# An antibody Fv against a bacterial helix-turn-helix regulator

The surface this antibody covers runs along a charged helix of the target, through the following loop and across to a second, partly hydrophobic helix. The target is a bacterial helix-turn-helix transcriptional regulator. Every structure and binding outcome here is a computational prediction, with no assay behind it.

Target sequence: MKLAEYLKKHNLTHEEFAEKIQVSRPLVTRLLNKTRNPSAHLMKLIEDVTDGEVTMQDLFNPDSPSRLKSKQKKKTEKP

Starting antibody: VH: EVQLVESGGGLVQPGGSLRLSCAASGFTFSDYSMHWVRQAPGKGLEWVGAIRLSDGYINYADSVKGRFTISADTSKNTAYLQMNSLRAEDTAVYYCARFDFLGGILGLDYWGQGTLVTVSS VL: DIQMTQSPSSLSASVGDRVTITCRASQVVSILFAWYQQKPGKAPKLLIYARTKLQSGVPSRFSGSGSGTDFTLTISSLQPEDFATYYCQQSWSTPYTFGQGTKVEIK

Predicted complex (target, then binder):
């Protein structure tokens, strides 16, 4: 299902969902407005956090501009 | 190497105030959330609150809301816990811990050694 | 608030035994679930994150399982260094509550 439908079904605000995936509230708003495609990592995280109700396919908008990645940090490996 | 070092614990009277510090090193501070967790003597772990350093979003446990204030100084890589109106039940070892969300760990992966706060008359 | 209830509160077992600790959440927490180990006088240590993922440096005898509201930590062959208290934690919604702890004593 789409992210907007998921949030409505579960009575979640943008702030509450941003907290679950540890991102800023404005980023969740941009995902809902489909003004930016999320990173593959973020799409996978959302799919996992929603127990598959929101899929990576549901989050991807092929007509949306690609996200700029110059400010993102790479995943850190643990010893 | 990742290090978290708490400081500022001590003995304080009921109604008093104390400020704890959590000095962080070995990682990009602003990429994480910093959490405070306390443990009363002989008791379990109790989550106190957290600050998400990317945007400054803060949450508190109800037991401390209105009395405790979490803050951070990103130029010093340090989180703070300002404790006001202290009560005997606030007596605990206070830990700071980092929450890794960007690396995919989704948990408190590094902890400080803890600092003891004793609230007693 | 989400309550996390661990069972048992304590147990005694022999070296080599299989040990199982359970944690029940009062509501669904998805992958936002972790297990911690704490030895006396030490800070807690992350064992399992995202329900089932083993933290780096944690021995493979530890495993996590479960979904929905019911979660299990298993130690397949208990070792003397596993004497500790174990805590579950949810990070689905604030406050990020811990279970009350399970103390494991080795005979």
């Amino acid at each position: 299902m789409k992210l907007a439908e998921y949030l409505k079904k579960h009575n979640l605000t943008h702030e509450e969902f941003a907290e679950k995936i540890q991102v800023s509230r404005p980023l969740v708003t941009r995902l809902l407005n489909k003004t930016r495609n999320p990173s593959a990592h973020l799409m996978k995280l959302i799919e996992d956090v929603t127990d598959g109700e929101v899929t990576m396919q549901d989050l991807f908008n092929p007509d949306s501009p690609s996200r700029l990645k110059s400010k993102q940090k790479k995943k850190t490996e643990k010893p | 190497e990742v290090q978290l070092v708490e400081s500022g614990g001590g003995l304080v009277q009921p109604g008093g105030s104390l400020r704890l510090s959590c000095a962080a090193s070995g990682f990009t501070f602003s990429d994480y959330s910093m959490h405070w967790v306390r443990q009363a003597p002989g008791k379990g772990l109790e989550w106190v609150g957290a600050i998400r350093l990317s945007d400054g979003y803060i949450n508190y446990a109800d037991s401390v809301k209105g009395r405790f204030t979490i803050s951070a100084d990103t130029s010093k890589n340090t989180a703070y816990l300002q404790m006001n109106s202290l009560r005997a039940e606030d007596t605990a070892v206070y830990y700071c811990a980092r929450f890794d969300f960007l690396g995919g760990i989704l948990g408190l992966d590094y902890w400080g050694q803890g600092t003891l706060v004793t609230v007693s008359s | 608030d989400i309550q996390m209830t661990q069972s048992p509160s304590s147990l005694s077992a022999s070296v080599g035994d299989r040990v199982t600790i359970t944690c029940r959440a009062s509501q669904v927490v998805s992958i936002l679930f972790a297990w911690y180990q704490q030895k006396p006088g030490k800070a807690p240590k992350l064992l399992i994150y995202a329900r089932t993922k083993l933290q780096s440096g944690v021995p493979s005898r530890f495993s996590g399982s479960g979904s929905g509201t019911d979660f299990t930590l298993t130690i397949s062959s208990l070792q003397p260094e596993d004497f500790a208290t174990y805590y579950c934690q949810q990070s689905w919604s604030t406050p990020y509550t811990f279970g009350q702890g399970t103390k494991v004593e080795i005979k």

Numbering is sequential along each chain. Antibody residues carry VH or VL, and unprefixed residues belong to the target. Initially, VH gathers around Q22 in the loop, CDR-L3 meets E19 and K20, and CDR-L1 and CDR-L2 cover D48, V49 and D51. Each design is compared with the working design, the best so far.

## The light chain and the CDR-H1 and CDR-H3 margins

The first change is VL S93->W, at a CDR-L3 serine that only grazes K20. The design comes out behind in the prediction. The tryptophan reaches L12, but the pose shifts and CDR-L1 loses some of its hold on D48 and V49, which may cost more than the new contact earns.

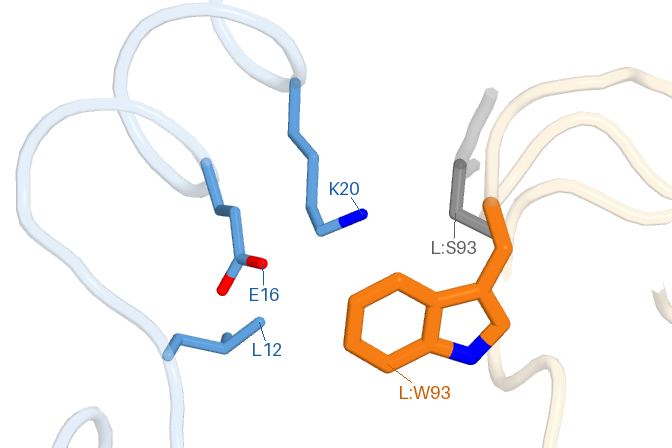
VL S93->W near target L12, E16 and K20, with the old side chain gray, the new one orange and target residues blue. Here and below, any dashes link polar atoms that lie close in one sampled model; only those that persist from model to model count as bonds in the text.

VL I31->V shortens a CDR-L1 side chain that rests against D48 and V49. By the score, the two designs are about level. Valine keeps both contacts, so the extra carbon of isoleucine seems dispensable, although VL Y96 loses its hydrogen bond to Q22.

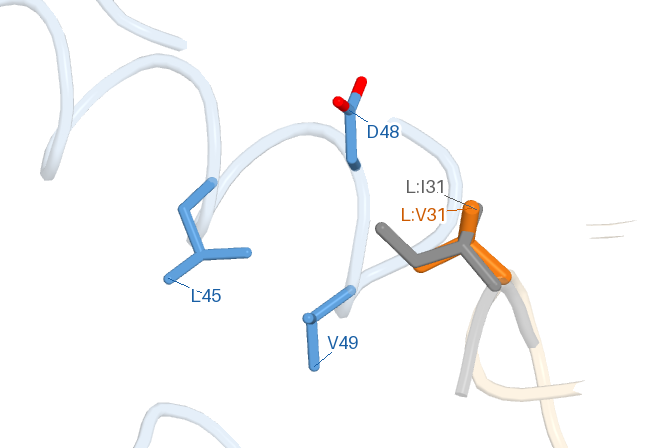
VL I31->V beside target L45, D48 and V49.

Next come VH D31->S, VH G103->F and VL W92->F. Neither VH residue touches the target consistently, while VL W92 lies against K20 and forms a backbone hydrogen bond with it. This design underperforms badly in silico and has no reliable docking arrangement. A smaller ring may cover K20 less well, or replacing glycine may strain CDR-H3, but the effects cannot be separated.

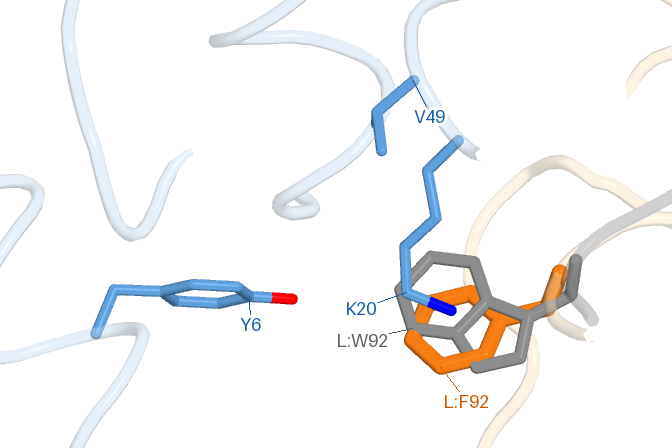
VL W92->F with target Y6, K20 and V49.

## Around Q22 and the neighboring helices

VH R52->K, VH N59->S and VH F101->A are made together. The arginine and phenylalanine both lean on Q22, the arginine also hydrogen bonds to the V23 backbone, and the asparagine bonds to E19. The prediction is essentially unchanged. Lysine keeps the arginine's contacts and adds a salt bridge to E15, alanine still meets Q22, and VH D55 gains a bond to the R25 backbone. These gains may offset the serine's failure to reach E19.

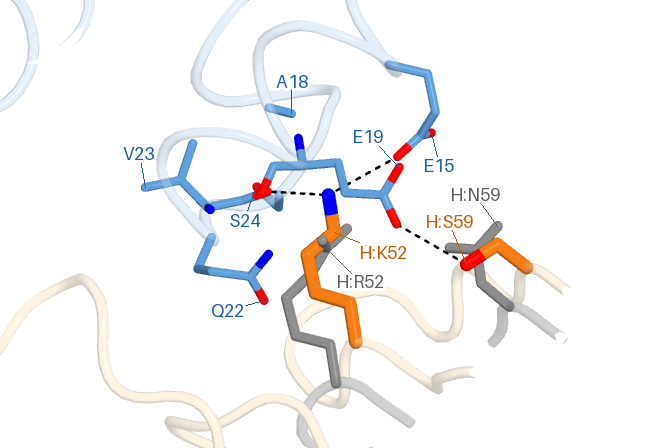
VH R52->K and VH N59->S among target E15, E19, Q22 and V23.

The following design combines VH F99->Y, at a ring touching Q22, with VL I31->V and VL S93->W, at the residues that meet D48 and V49 and graze K20, respectively. It comes out ahead in the prediction and becomes the working design, carrying all three changes. In a shifted pose, the tyrosine stays against Q22, the valine holds V49 and the tryptophan reaches L12. VH R52 gains a salt bridge to E19 as VH N59 lets go, and VH L106 settles on V49 as VL S30 and VL L32 release it. Neither VL change helped alone, so the gain may come from the tyrosine or from the combination.

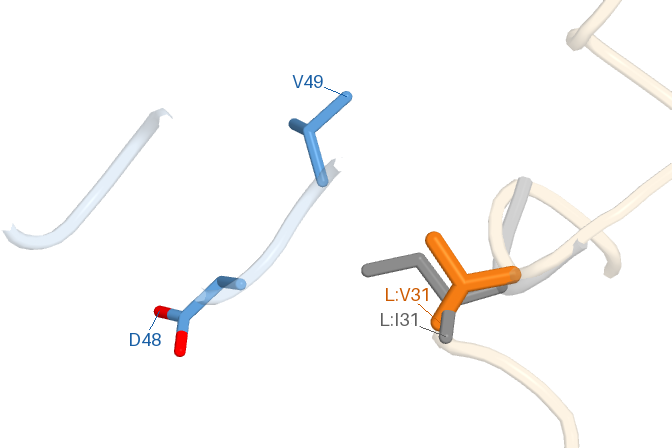
VL I31->V near target D48 and V49, with the old binder laid onto the new pose.

VH R52->P replaces the CDR-H2 arginine that now engages E19, Q22 and the V23 backbone. The result is inferior by the score. Proline only brushes Q22, the pose moves, and hydrogen bonds from VH Y57 to E15 and VL Y96 to E19 disappear. Lacking reach, charge and a hydrogen bond donor, proline probably cannot serve this site as arginine or lysine can.

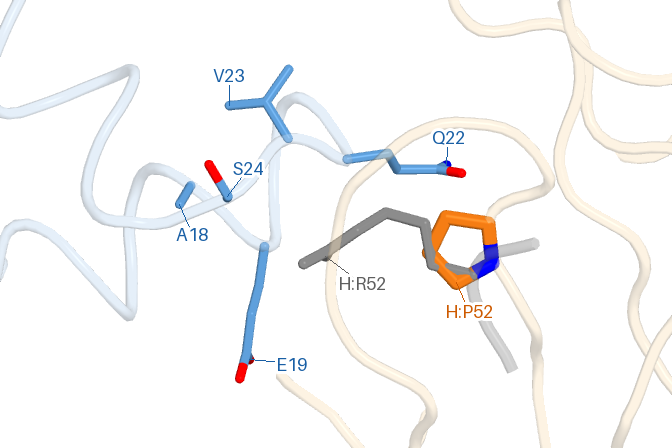
VH R52->P facing target E19, Q22 and V23.

VL T94->S removes a methyl group from a CDR-L3 residue nestled against E19. Performance in silico stays about the same. Serine hardly meets E19, and VH R52 loses its salt bridge there, but VH Y57 moves over from E15 and VH N59 regains its bond. E19 apparently accepts several arrangements of partners.

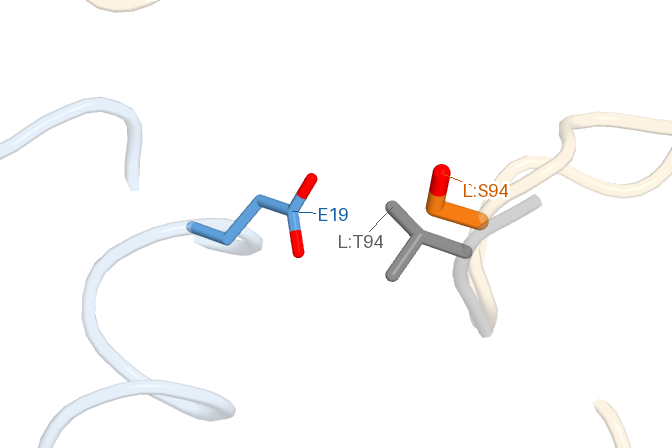
VL T94->S next to target E19.

## The V49 and D51 patch, and the heavy-chain rim

VH L106->I, VL S30->T and VL R51->L all act on one patch. The leucine contacts V49, the serine skims V49 and D51, and the arginine forms a salt bridge with D51. The design falls far behind in the prediction, with no dependable model of the complex. Leaving D51 without its positive partner is a plausible cause, though the two new branched side chains could also fit poorly.

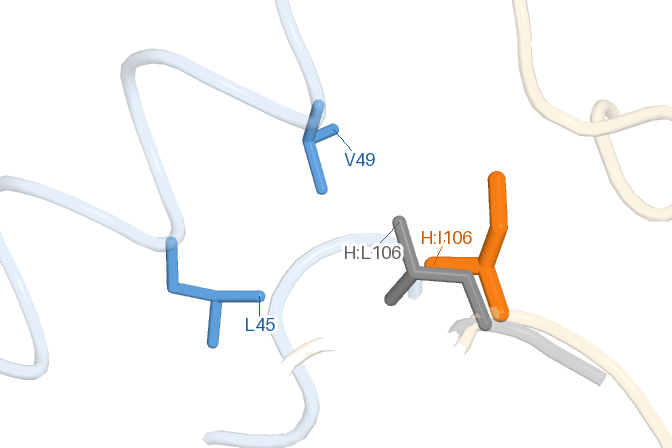
VH L106->I near target L45 and V49, with the variant laid onto the earlier design's pose.

VH D31->S now appears alone, at a CDR-H1 aspartate in faint contact with K74. The score shows no real difference. Serine makes no lasting contact, suggesting that this rim position contributes little and that the earlier large drop owed more to the accompanying changes.

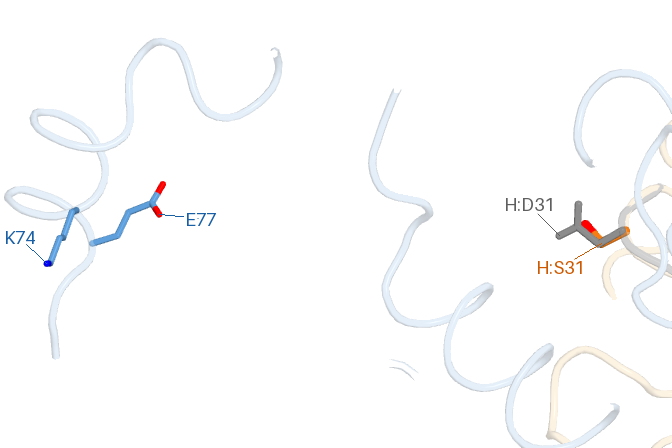
VH D31->S with target K74 and E77.

VH D31->T and VH S54->D alter residues that graze K74, the serine also brushing Q22, while VL T94->R alters the threonine against E19. This combination is far inferior by the score. Neither new VH residue holds the target. The new arginine lies against E19 without a salt bridge, and in the shifted pose VH R52 loses E19 and V23, bonding to the Q22 backbone instead, while VH Y57 loses E15. Crowding by the arginine or repulsion between the aspartate and this acidic surface could be responsible.

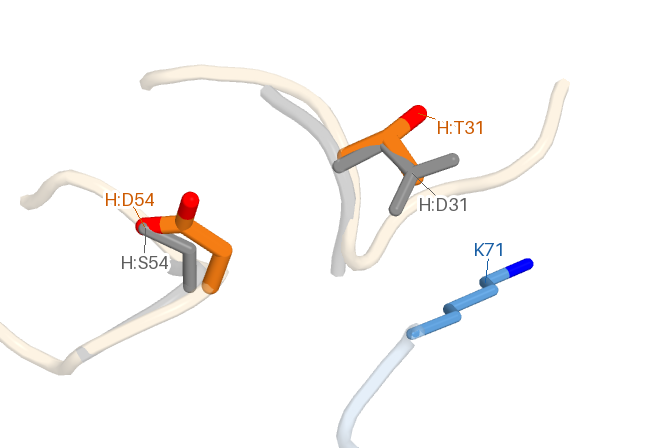
VH S54->D and VH D31->T near target K71, with the old binder laid onto the new pose.

Another set, VH D31->Q, VH L106->M and VL T94->H, changes the residues that graze K74, contact V49 and contact E19, respectively. It draws roughly even in the prediction. Glutamine finds no steady partner and methionine only skims L45, D48 and V49, but histidine hydrogen bonds to E19. As the pose adjusts, VH Y57 releases E15 and VH F101 spreads over I21, L45 and V49, perhaps replacing the leucine's hydrophobic contribution.

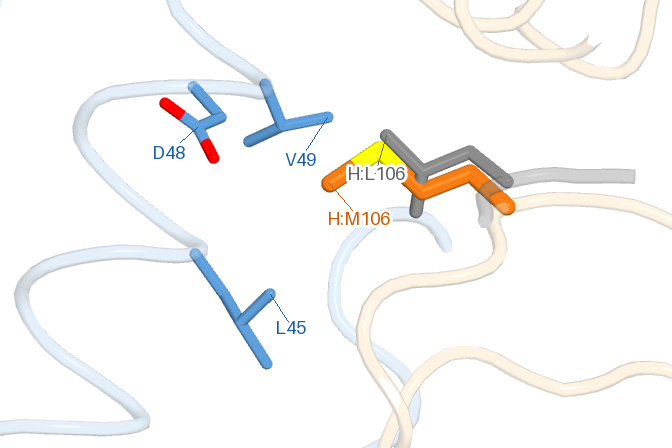
VH L106->M over target L45, D48 and V49.

## CDR-H2, CDR-L1 and the edges of the site

VH Y57->N replaces the tyrosine bonded to E15, while VL V31->I and VL W93->S restore the starting residues at the positions touching V49 and L12. The design underperforms in silico. Asparagine does not reach E15, and serine gives up L12. CDR-L1 recovers contacts with D48 and V49, but VH L106 leaves V49 and VH R52 leaves E19. Since isoleucine and valine were interchangeable earlier, the lost aromatic side chains are the likelier cause.

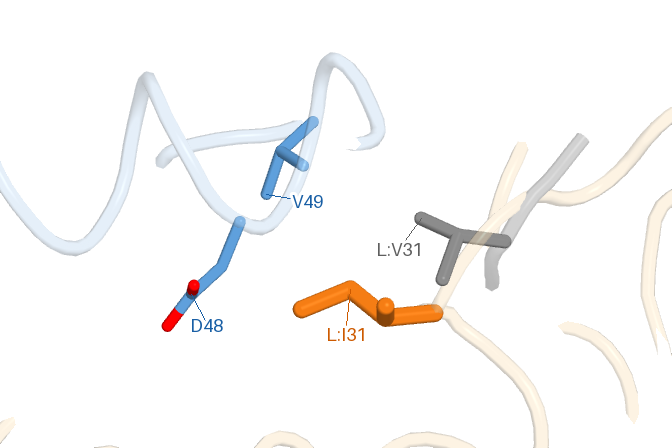
VL V31->I beside target D48 and V49.

VH S30->T enlarges a CDR-H1 serine that barely reaches K74. It neither gains nor loses appreciably by the score. Threonine has no stable contact, and at E19 a bond from VH N59 replaces those from VH R52 and VL Y96. The rim again looks tolerant.

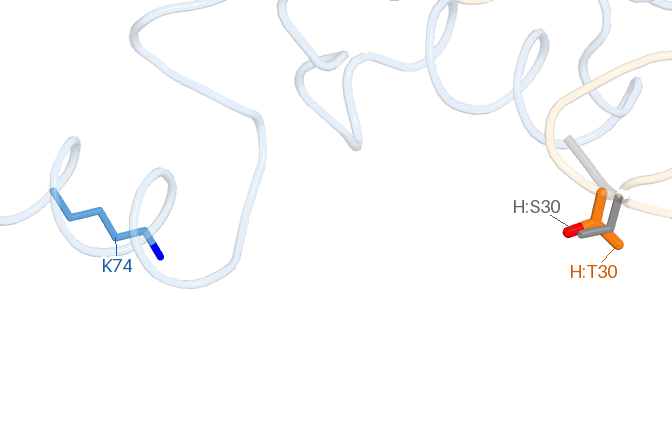
VH S30->T near target K74.

The same substitution on the other chain, VL S30->T, affects the serine skimming V49 and D51. This one comes out behind in the prediction. Threonine makes no steady contact, and E19 trades VH R52 for VH N59. That trade also occurs in neutral designs, so the contacts do not explain the decline.

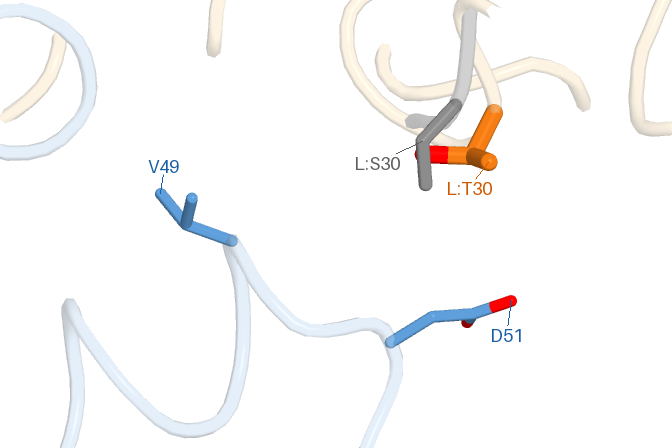
VL S30->T next to target V49 and D51.

VH S30->W, at the rim near K74, is joined by changes to two arginines: VH R52->H, at the residue engaging E19, Q22 and V23, and VL R51->K, at the partner of D51. The design underperforms by a wide margin in silico. Tryptophan finds no regular contact. Histidine touches E19 and bonds to the Q22 backbone but loses V23, and lysine barely reaches D51. The pose shifts and VH L106 leaves V49. Weakening polar anchors on both sides of the site may be too much at once, though no single change is isolated.

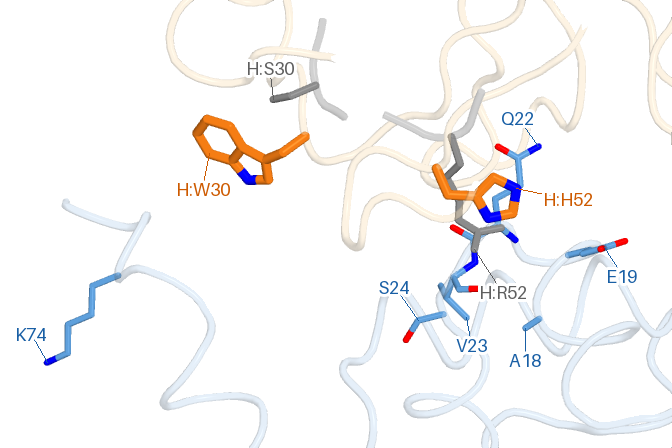
VH R52->H and VH S30->W with target E19, Q22, V23 and K74.

## The CDR-H3 and CDR-L3 loops

VH Y99->E exchanges the ring against Q22 for a carboxylate. The design is markedly inferior by the score, and no trustworthy pose emerges. Both phenylalanine and tyrosine support this contact, so the site probably needs a broad aromatic surface and tolerates a partly buried negative charge poorly.

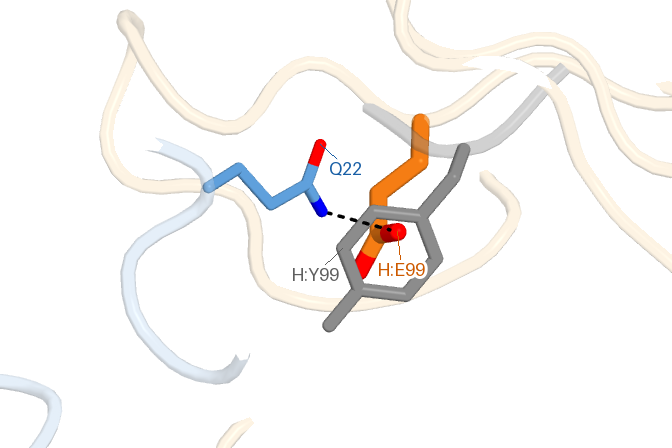
VH Y99->E at target Q22.

VL W93->Q replaces the tryptophan lying against L12. The prediction puts it behind the working design. Glutamine only grazes K20, VL W92 loses V49, and the partners of E19 rearrange. A large ring therefore seems useful in this background, although it hurt when added alone to the starting antibody.

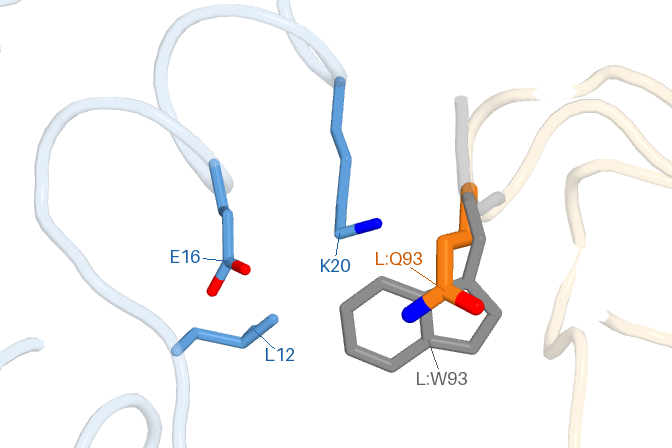
VL W93->Q among target L12, E16 and K20.

VH D100->N removes the charge from a CDR-H3 residue with no consistent target contact. It outperforms the working design in silico and is carried forward. Asparagine makes no steady contact either, so direct interactions do not explain the gain. It may reduce repulsion from the acidic target surface or favor a better loop shape.

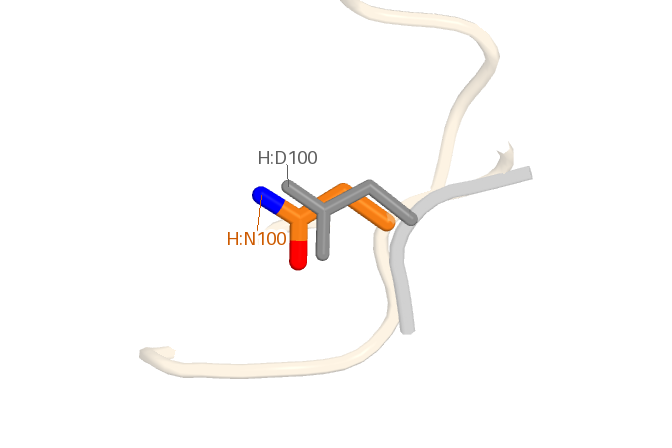
VH D100->N, with no target residue close enough to be drawn.

## The whole interface

The best design overall carries VH F99->Y, VH D100->N, VL I31->V and VL S93->W. It comes out far ahead of the starting antibody in the prediction, and its interface is modelled with confidence.

Final antibody: VH: EVQLVESGGGLVQPGGSLRLSCAASGFTFSDYSMHWVRQAPGKGLEWVGAIRLSDGYINYADSVKGRFTISADTSKNTAYLQMNSLRAEDTAVYYCARYNFLGGILGLDYWGQGTLVTVSS VL: DIQMTQSPSSLSASVGDRVTITCRASQVVSVLFAWYQQKPGKAPKLLIYARTKLQSGVPSRFSGSGSGTDFTLTISSLQPEDFATYYCQQSWWTPYTFGQGTKVEIK

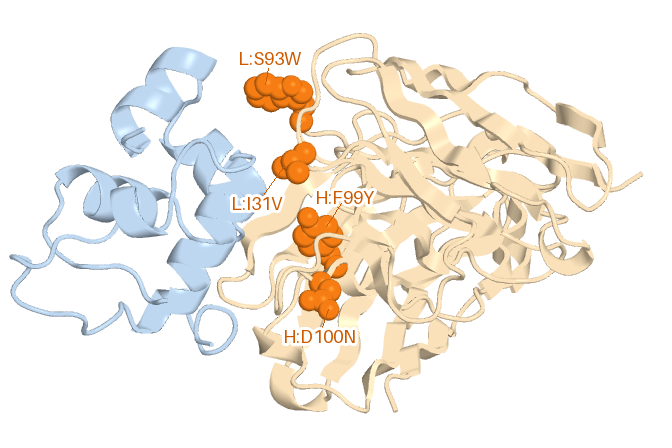
The final complex, with the target pale blue, the binder pale orange and side chains that differ from the start shown as orange spheres.

The predictions favor a binder centered on Q22, with an aromatic ring at VH 99, a hydrogen bond from VH S33, and a long, positive side chain at VH 52 that reaches the V23 backbone. Neutral asparagine is preferred to aspartate at VH 100. The acidic helix takes polar partners: VH Y57 for E15, and VH N59 and VL Y96 for E19, though these pairings can vary.

Hydrophobic side chains cover the rest. VH F101 meets L45, VH L102 meets H41, and VH L106, VL V31 and VL W92 surround V49. VL W92 and VL L32 cover K20, while VL W93 reaches L12 and E16 and is favored only alongside the other retained changes. Arginine at VL 51 pairs with D51, and both designs that replace it fare far worse, though each has other changes too.

The predictions argue against glutamate at VH 99, proline at VH 52, threonine at VL 30 and glutamine at VL 93. Multi-change designs also suggest caution with VL W92->F, VH G103->F, VH R52->H, VH S54->D and VL T94->R. Modest polar substitutions at VH 30 and VH 31 are tolerated but offer no predicted gain in binding.